# Designing a nanobody against a ferritin-like protein

The target is a ferritin-like domain-containing protein from an Actinomycetes bacterium.

Target sequence: MDRRSFVKGTLVAVPGAVVLQSAPAWAQSPGYGSDIDILNYALVAEYFLSEFYRRGKVQMSGKGARYIQSIGDDEDGHIAAITQTIQNLGGSPVQAPGLDYGKALTSQSTFLEFALRFENLFARAYLGAAPAIQNKEILQAAAGIYGVEERHAAIVAQLLGREPEGGVYVGAVNEPTDKATVLKAIEPYLKGAKAATSGAAVTL

Starting nanobody, numbered sequentially along the chain: QVQLVESGGGLVQPGRSLRLSCAASGYTISGPRLAWYRQAPGKQRELVASISGSGSTDYADSVKGRFTISRDNGKNTVYLQMNSLKPEDTAVYYCNVYFQDYWGQGTQVTVSS

Structure prediction before any mutation:
Amino acid sequence: MDRRSFVKGTLVAVPGAVVLQSAPAWAQSPGYGSDIDILNYALVAEYFLSEFYRRGKVQMSGKGARYIQSIGDDEDGHIAAITQTIQNLGGSPVQAPGLDYGKALTSQSTFLEFALRFENLFARAYLGAAPAIQNKEILQAAAGIYGVEERHAAIVAQLLGREPEGGVYVGAVNEPTDKATVLKAIEPYLKGAKAATSGAAVTL
Amino acid sequence: QVQLVESGGGLVQPGRSLRLSCAASGYTISGPRLAWYRQAPGKQRELVASISGSGSTDYADSVKGRFTISRDNGKNTVYLQMNSLKPEDTAVYYCNVYFQDYWGQGTQVTVSS
């Protein structure tokens, strides 16, 4: 039996319309897809960060509140730039998902601990997507955002009193995180069409 | 190709209300943070109000409780409801997508007795 022939002819023809209705493109497969698919994947990460900082800033005061506000403003800038790029490519930007961060927003310390965790997760998400990006200008922009997300992580770690090596960063080279792992890590916080799965399944 | 068209300004007496509209074309406004800015003659443009894709709002202290930002994603339009207008609110009002350099002509609001 030809495996390529079997998969091609049978499964794609019948369920395509139903599959498209049941999940958005950025959530459907472990592969990265097109540059538009990667940008929509990144856009979800940026919506996640932007709303996290916006809702969590009430936990902060003084200089820390200004830092968190400034970081949140950067995430809004990322959303706007990615949205424009998707449209320039003829794609459709995904809508912001419904988000519930649970206990991550209940104190300054939990807010900052989760902020650090999410910044590192999404910085590694950009690094994981980088080899799949086909357009070099998009790759350069993604590398720019990656660098800023790592600096956000450093500021958050400083607010937590973390040591540079082992606390802020580990080693000379960061490691990528693949799309499937990132999506599992954020699923507990998503509301709407993608049903919640066990929140303890995967974390970074 | 991205166009932002502000409307709804005018001359009004203190204490009255205006509703500004900003229609966007060539750019989908549903996800990005949207903002209203204003600029009085000889002054720097200042942020008045903003709204995130999820509906979270922020306001300048000078307009809190008087102004309300909202959006209609179906019409690709953002609004500013301005109540209890004061002479200090006199300015050209601009909408903008945060971090983007797309500006329309603005709409003039003049509050004068």

All structures and outcomes here are computed predictions, untested by experiment.

## The binding loops and the target's helices

Problem: Binder P32 rests on target I79, A80 and T83, binder S56 hydrogen-bonds to target E51, and binder F99 covers target G77. What do P32V, S56D and F99K do?

Solution: The design ranks far worse than the start, our first reference. No reliable binding mode emerges. D56 may repel the target's E51, but the mutations' effects cannot be separated.

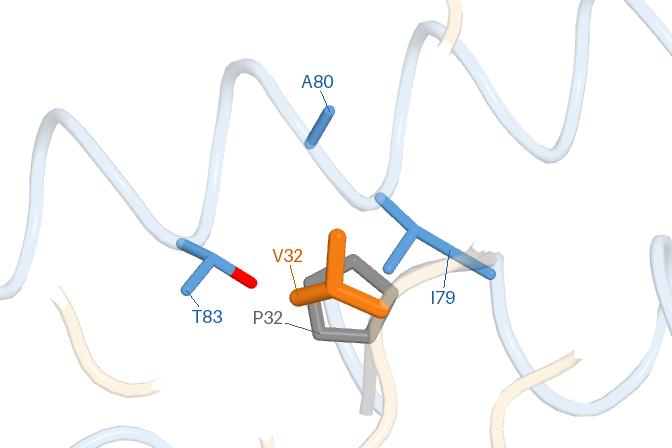
P32V, with the old side chain gray, the new one orange, and target I79, A80 and T83 blue. Here and below, any dashes link polar atoms that lie close in one sampled model; only those that persist from model to model count as bonds in the text.

Problem: The binder's G26 backbone hydrogen-bonds to target Q87, its S30 grazes target Q95, and its R33 forms a salt bridge with target D76, near target R54. How do G26L, S30N and R33V fare?

Solution: They rank far worse, leaving the nanobody's placement uncertain. Losing the salt bridge is one plausible cause.

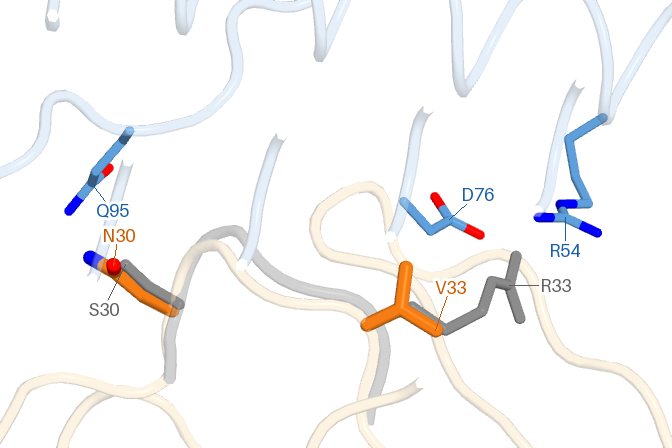
R33V and S30N beside target R54, D76 and Q95.

Problem: Binder Y98 and F99 lie against target D76 and G77. What if Y98E and F99L accompany G26A, at the backbone contact with target Q87?

Solution: This combination ranks far worse and has no dependable fit. It removes two aromatic rings and adds an acid near target D76, either of which could hurt.

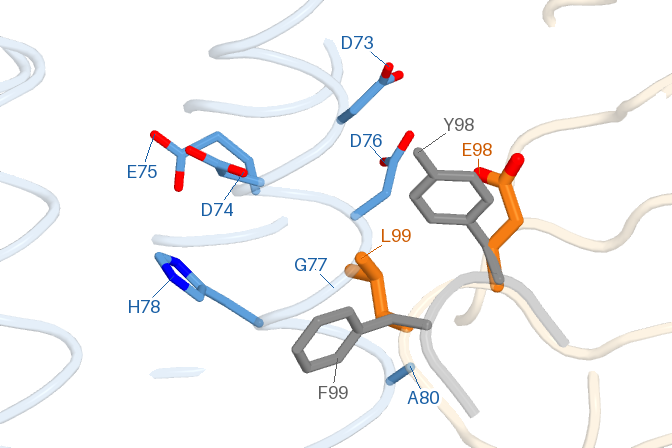
F99L and Y98E near target D76, G77 and A80.

## CDR1 and the target's loop

Problem: Binder S30 only brushes target Q95. What does the larger, hydrophobic side chain of S30I bring?

Solution: It ranks better and becomes the reference. I30 packs against target P93 and Q95, and binder framework residue N73 gains a hydrogen bond to that glutamine. The added contact probably outweighs the losses: binder Y27 gives up its bond to target A80 and packing against T83, and binder P32 leaves target I79.

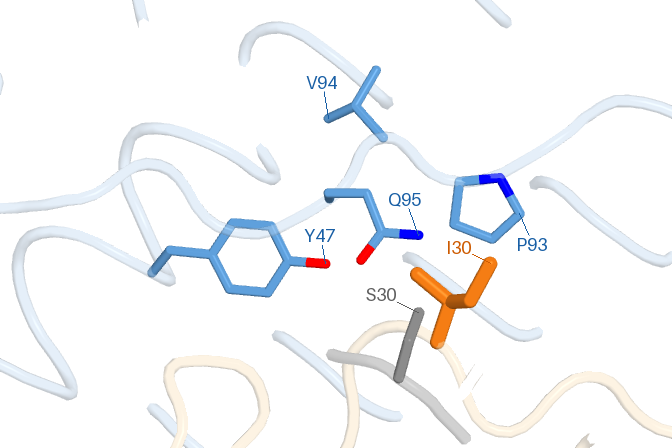
S30I with target Y47, P93 and Q95.

Problem: Binder I30 now sits against target P93 and Q95. How does I30P compare?

Solution: Proline ranks far worse, with no trustworthy complex. Its ring restricts the backbone and may distort CDR1.

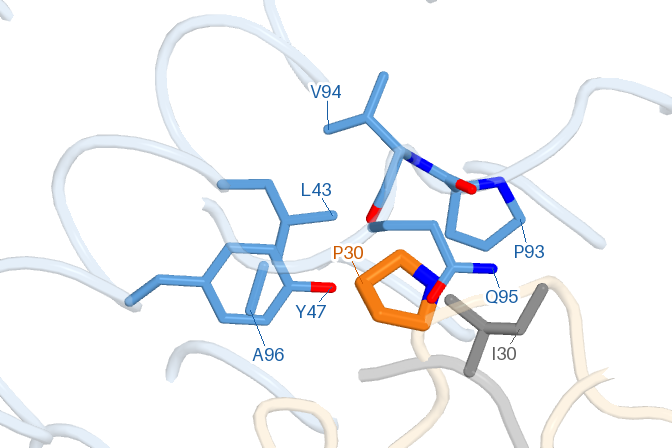
I30P near target Y47, P93 and Q95.

Problem: Binder G31 lightly touches target Y47, I79 and T83. What happens with G31E?

Solution: The design ranks far worse and cannot be placed confidently. A charged side chain probably fits poorly into this partly hydrophobic spot.

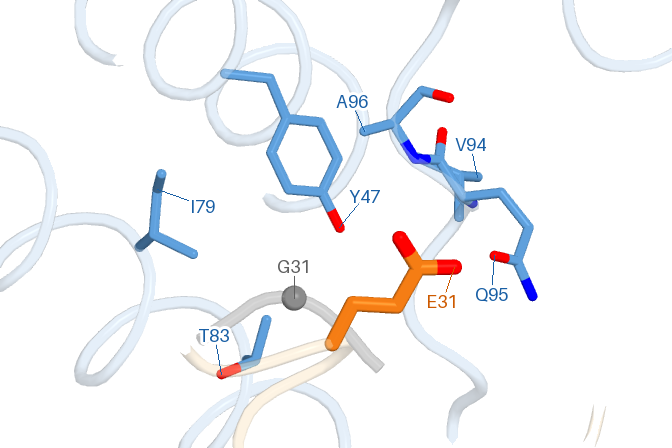
G31E among target Y47, I79 and T83.

Problem: Binder Y27 now only skims target T83 and Q87. Does Y27T matter?

Solution: It ranks worse. T27 keeps a faint contact with target Q87, and binder S54 stops packing against target E51. These small shifts offer no clear explanation.

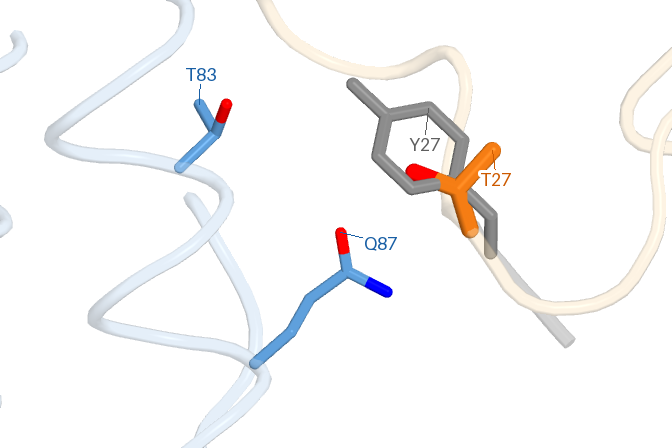
Y27T beside target T83 and Q87.

Problem: Binder I30 meets target P93 and Q95, binder G31 grazes target Y47, I79 and T83, and binder S54 rests on target E51. What about I30L, G31T and S54D?

Solution: Together they rank far worse, without a settled binding mode. Crowding at position 31 or repulsion between D54 and target E51 could contribute.

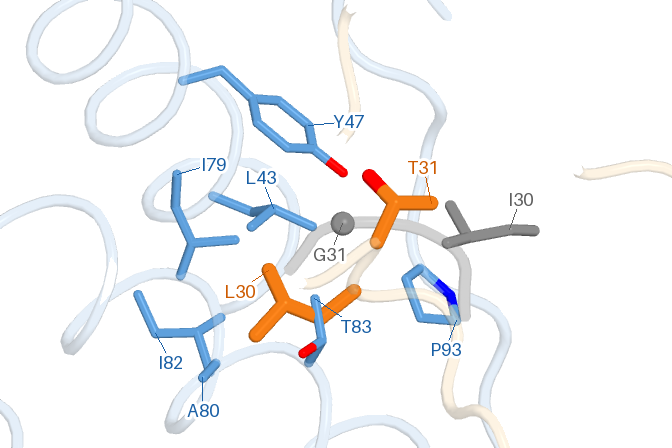
I30L and G31T near target Y47, I79, T83 and P93.

Problem: What does I30L do alone, at the contact with target P93 and Q95?

Solution: Leucine ranks worse. It keeps target Q95 but loses P93. Binder Y27 and Q100 gain contacts with target A80, while binder N73 loses its hydrogen bond and binder S54 its packing. Isoleucine branches closer to the backbone, which may suit this loop.

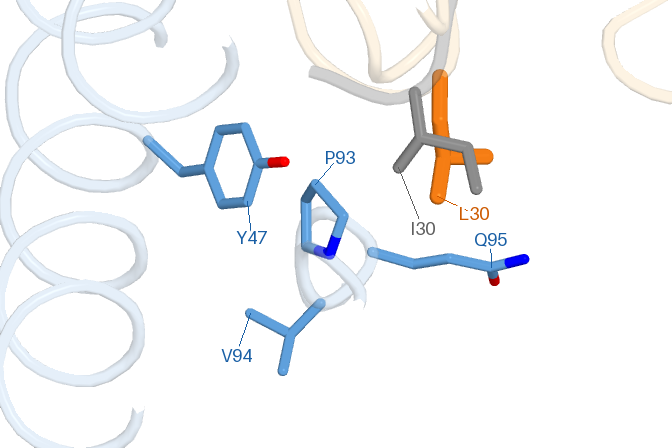
I30L with target P93, V94 and Q95.

## CDR2 and the charged patch

Problem: Binder S54 leans on target E51, binder T57 has no lasting target contact, and binder Y98 lies against target D76. How do S54A, T57S and Y98S fare?

Solution: The design ranks better, so all three enter the reference. A54 still packs against target E51, S57 makes no steady contact, and S98 just reaches target A80. The contacts do not explain the gain.

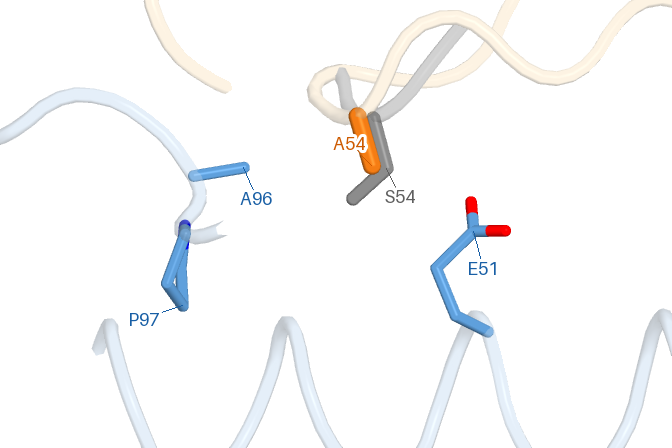
S54A beside target E51, A96 and P97.

Problem: Binder S56 hydrogen-bonds to target E51, and binder D58 forms a salt bridge with target R54. What follows from S56G and D58I?

Solution: The pair ranks far worse, and the complex becomes uncertain. Neither replacement can make those side-chain bonds, a likely reason.

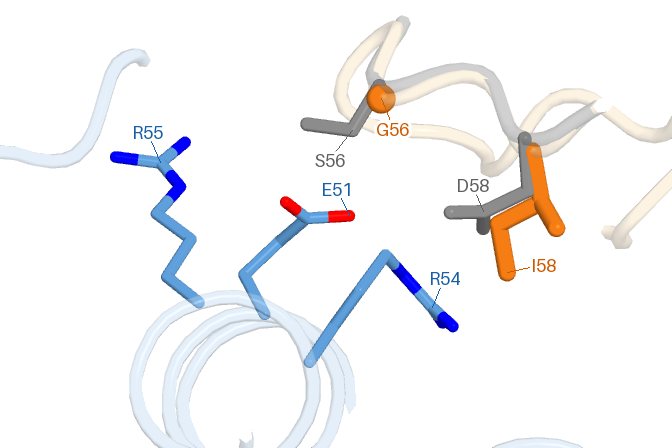
S56G and D58I facing target E51, R54 and R55.

Problem: Binder S56 bonds to target E51, and binder Q100 to the backbone of target A80. Where do S56R and Q100V rank?

Solution: They rank far worse, with no reliable placement. Arginine complements glutamate's charge but may be too long, or repelled by target R54, while valine's side chain cannot hydrogen-bond.

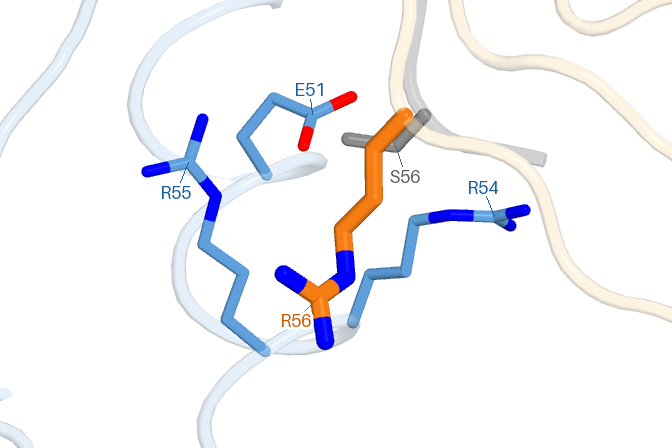
S56R near target E51, R54 and R55.

## The CDR1 and CDR3 contacts

Problem: Binder Y27 rests on target Q87, binder R33 pairs with target D76, and binder F99 covers target D73, D76 and G77. What do Y27H, R33D and F99H do?

Solution: This design ranks far worse and lacks a convincing fit. Reversing the charge opposite target D76 is a likely cause, though it is not tested alone.

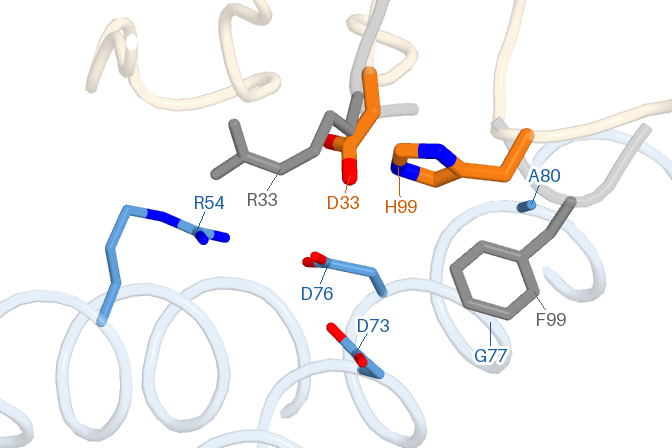
F99H and R33D with target R54, D73, D76 and G77.

Problem: Binder I30 still contacts target P93 and Q95. What if I30S restores the original serine?

Solution: The reversion ranks worse. S30 packs only against target Q95, and binder T28 loses packing against target Q87, although binder Y27 regains helix contacts. Reaching target P93 again seems valuable.

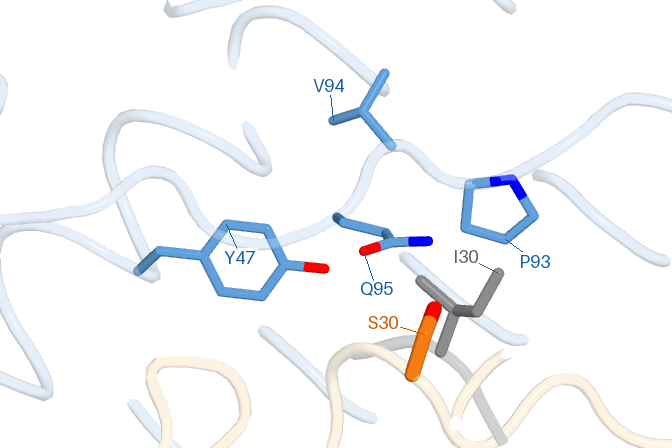
I30S beside target P93 and Q95.

Problem: How does I30L, at that same contact with target P93 and Q95, fare in the current reference?

Solution: Here it ranks far worse, with no dependable binding mode. The penalty exceeds the earlier one, suggesting that a mutation's cost depends on the surrounding sequence.

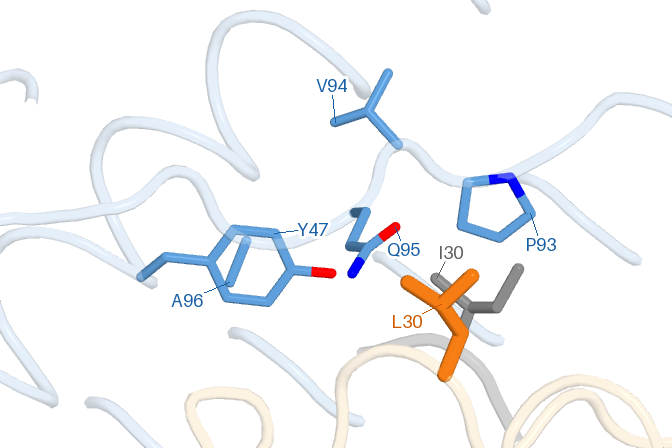
I30L near target Y47, P93 and Q95.

Problem: Binder T28 touches target Q87 and P93, while binder F99 spans target D73, D76 and G77. What comes of the conservative pair T28S and F99Y?

Solution: It ranks worse. Y99 adds a hydrogen bond to the backbone of target D73, but S28 keeps only its backbone bond to target Q87, and binder P32 loses target A80. The lost packing may outweigh the new bond.

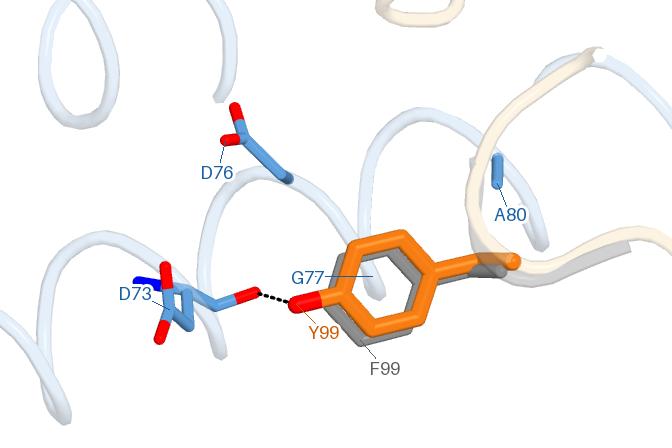
F99Y against target D73, D76 and G77.

Problem: Binder I30 meets target P93 and Q95, binder S56 bonds to target E51, and binder S98 grazes target A80. What about I30T, S56R and S98Y?

Solution: The trio ranks far worse, its placement unresolved. Losing isoleucine and introducing arginine both echo earlier setbacks, so either may contribute.

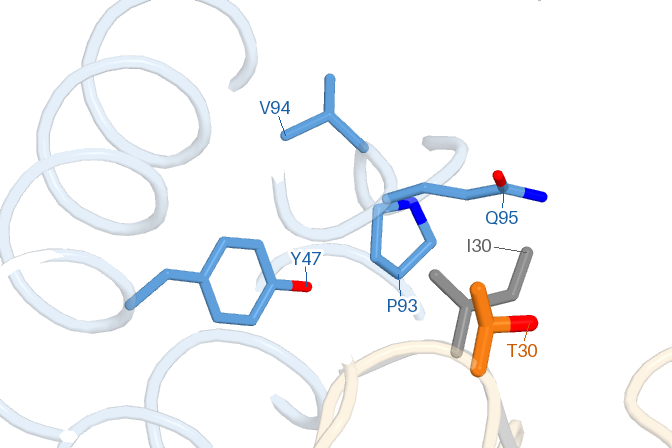
I30T with target Y47, P93 and Q95.

Problem: Binder S98 brushes target A80, and binder F99 lies across target D73, D76 and G77. How do S98I and F99H compare?

Solution: They rank better and are both kept. I98 still only grazes target A80. H99 hydrogen-bonds to the backbone of target D73 while packing against D76 and G77, and binder Y27 gains contact with target Q84. A polar ring may suit this acidic stretch, but neither mutation can be credited alone.

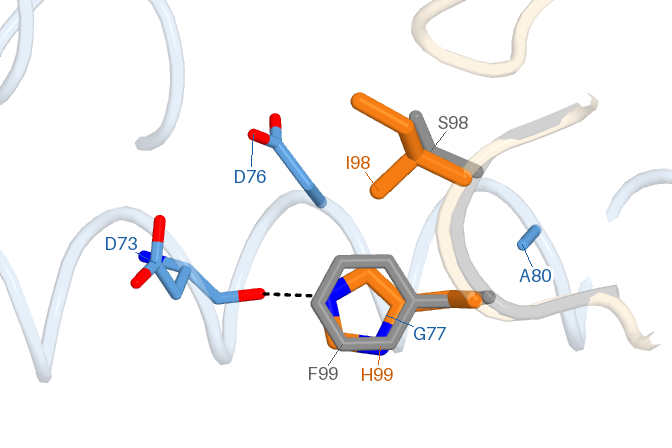
F99H and S98I near target D73, D76, G77 and A80.

## The whole interface

The best design carries S30I, S54A, T57S, Y98I and F99H. It ranks far better than the start, and its interface is predicted with confidence.

Final sequence: QVQLVESGGGLVQPGRSLRLSCAASGYTIIGPRLAWYRQAPGKQRELVASISGAGSSDYADSVKGRFTISRDNGKNTVYLQMNSLKPEDTAVYYCNVIHQDYWGQGTQVTVSS

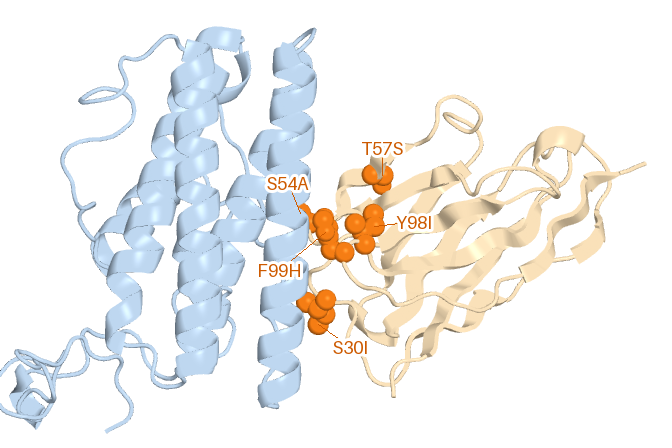
The final complex, with the target pale blue, the binder pale orange and the mutated side chains as orange spheres.

## What this target wants

In CDR1, the predictions most clearly favor isoleucine at binder position 30, against target P93 and Q95, over serine, leucine or proline. Single mutations also support the binder's aromatic Y27 and tiny G31, while its T28 and P32 supply nearby packing.

Elsewhere, the evidence comes from combined mutations. The predictions favor complementary charges, with binder R33 opposite target D76 and binder D58 opposite target R54. Small binder residues (S52, A54 and S56) surround target E51. In CDR3, polar H99, Q100 and Y102 hydrogen-bond to the target's D73 backbone, A80 backbone and Q84, respectively.

The predictions argue against adding acids near target E51 or D76, removing the salt bridges, or putting larger side chains at binder positions 31 and 56.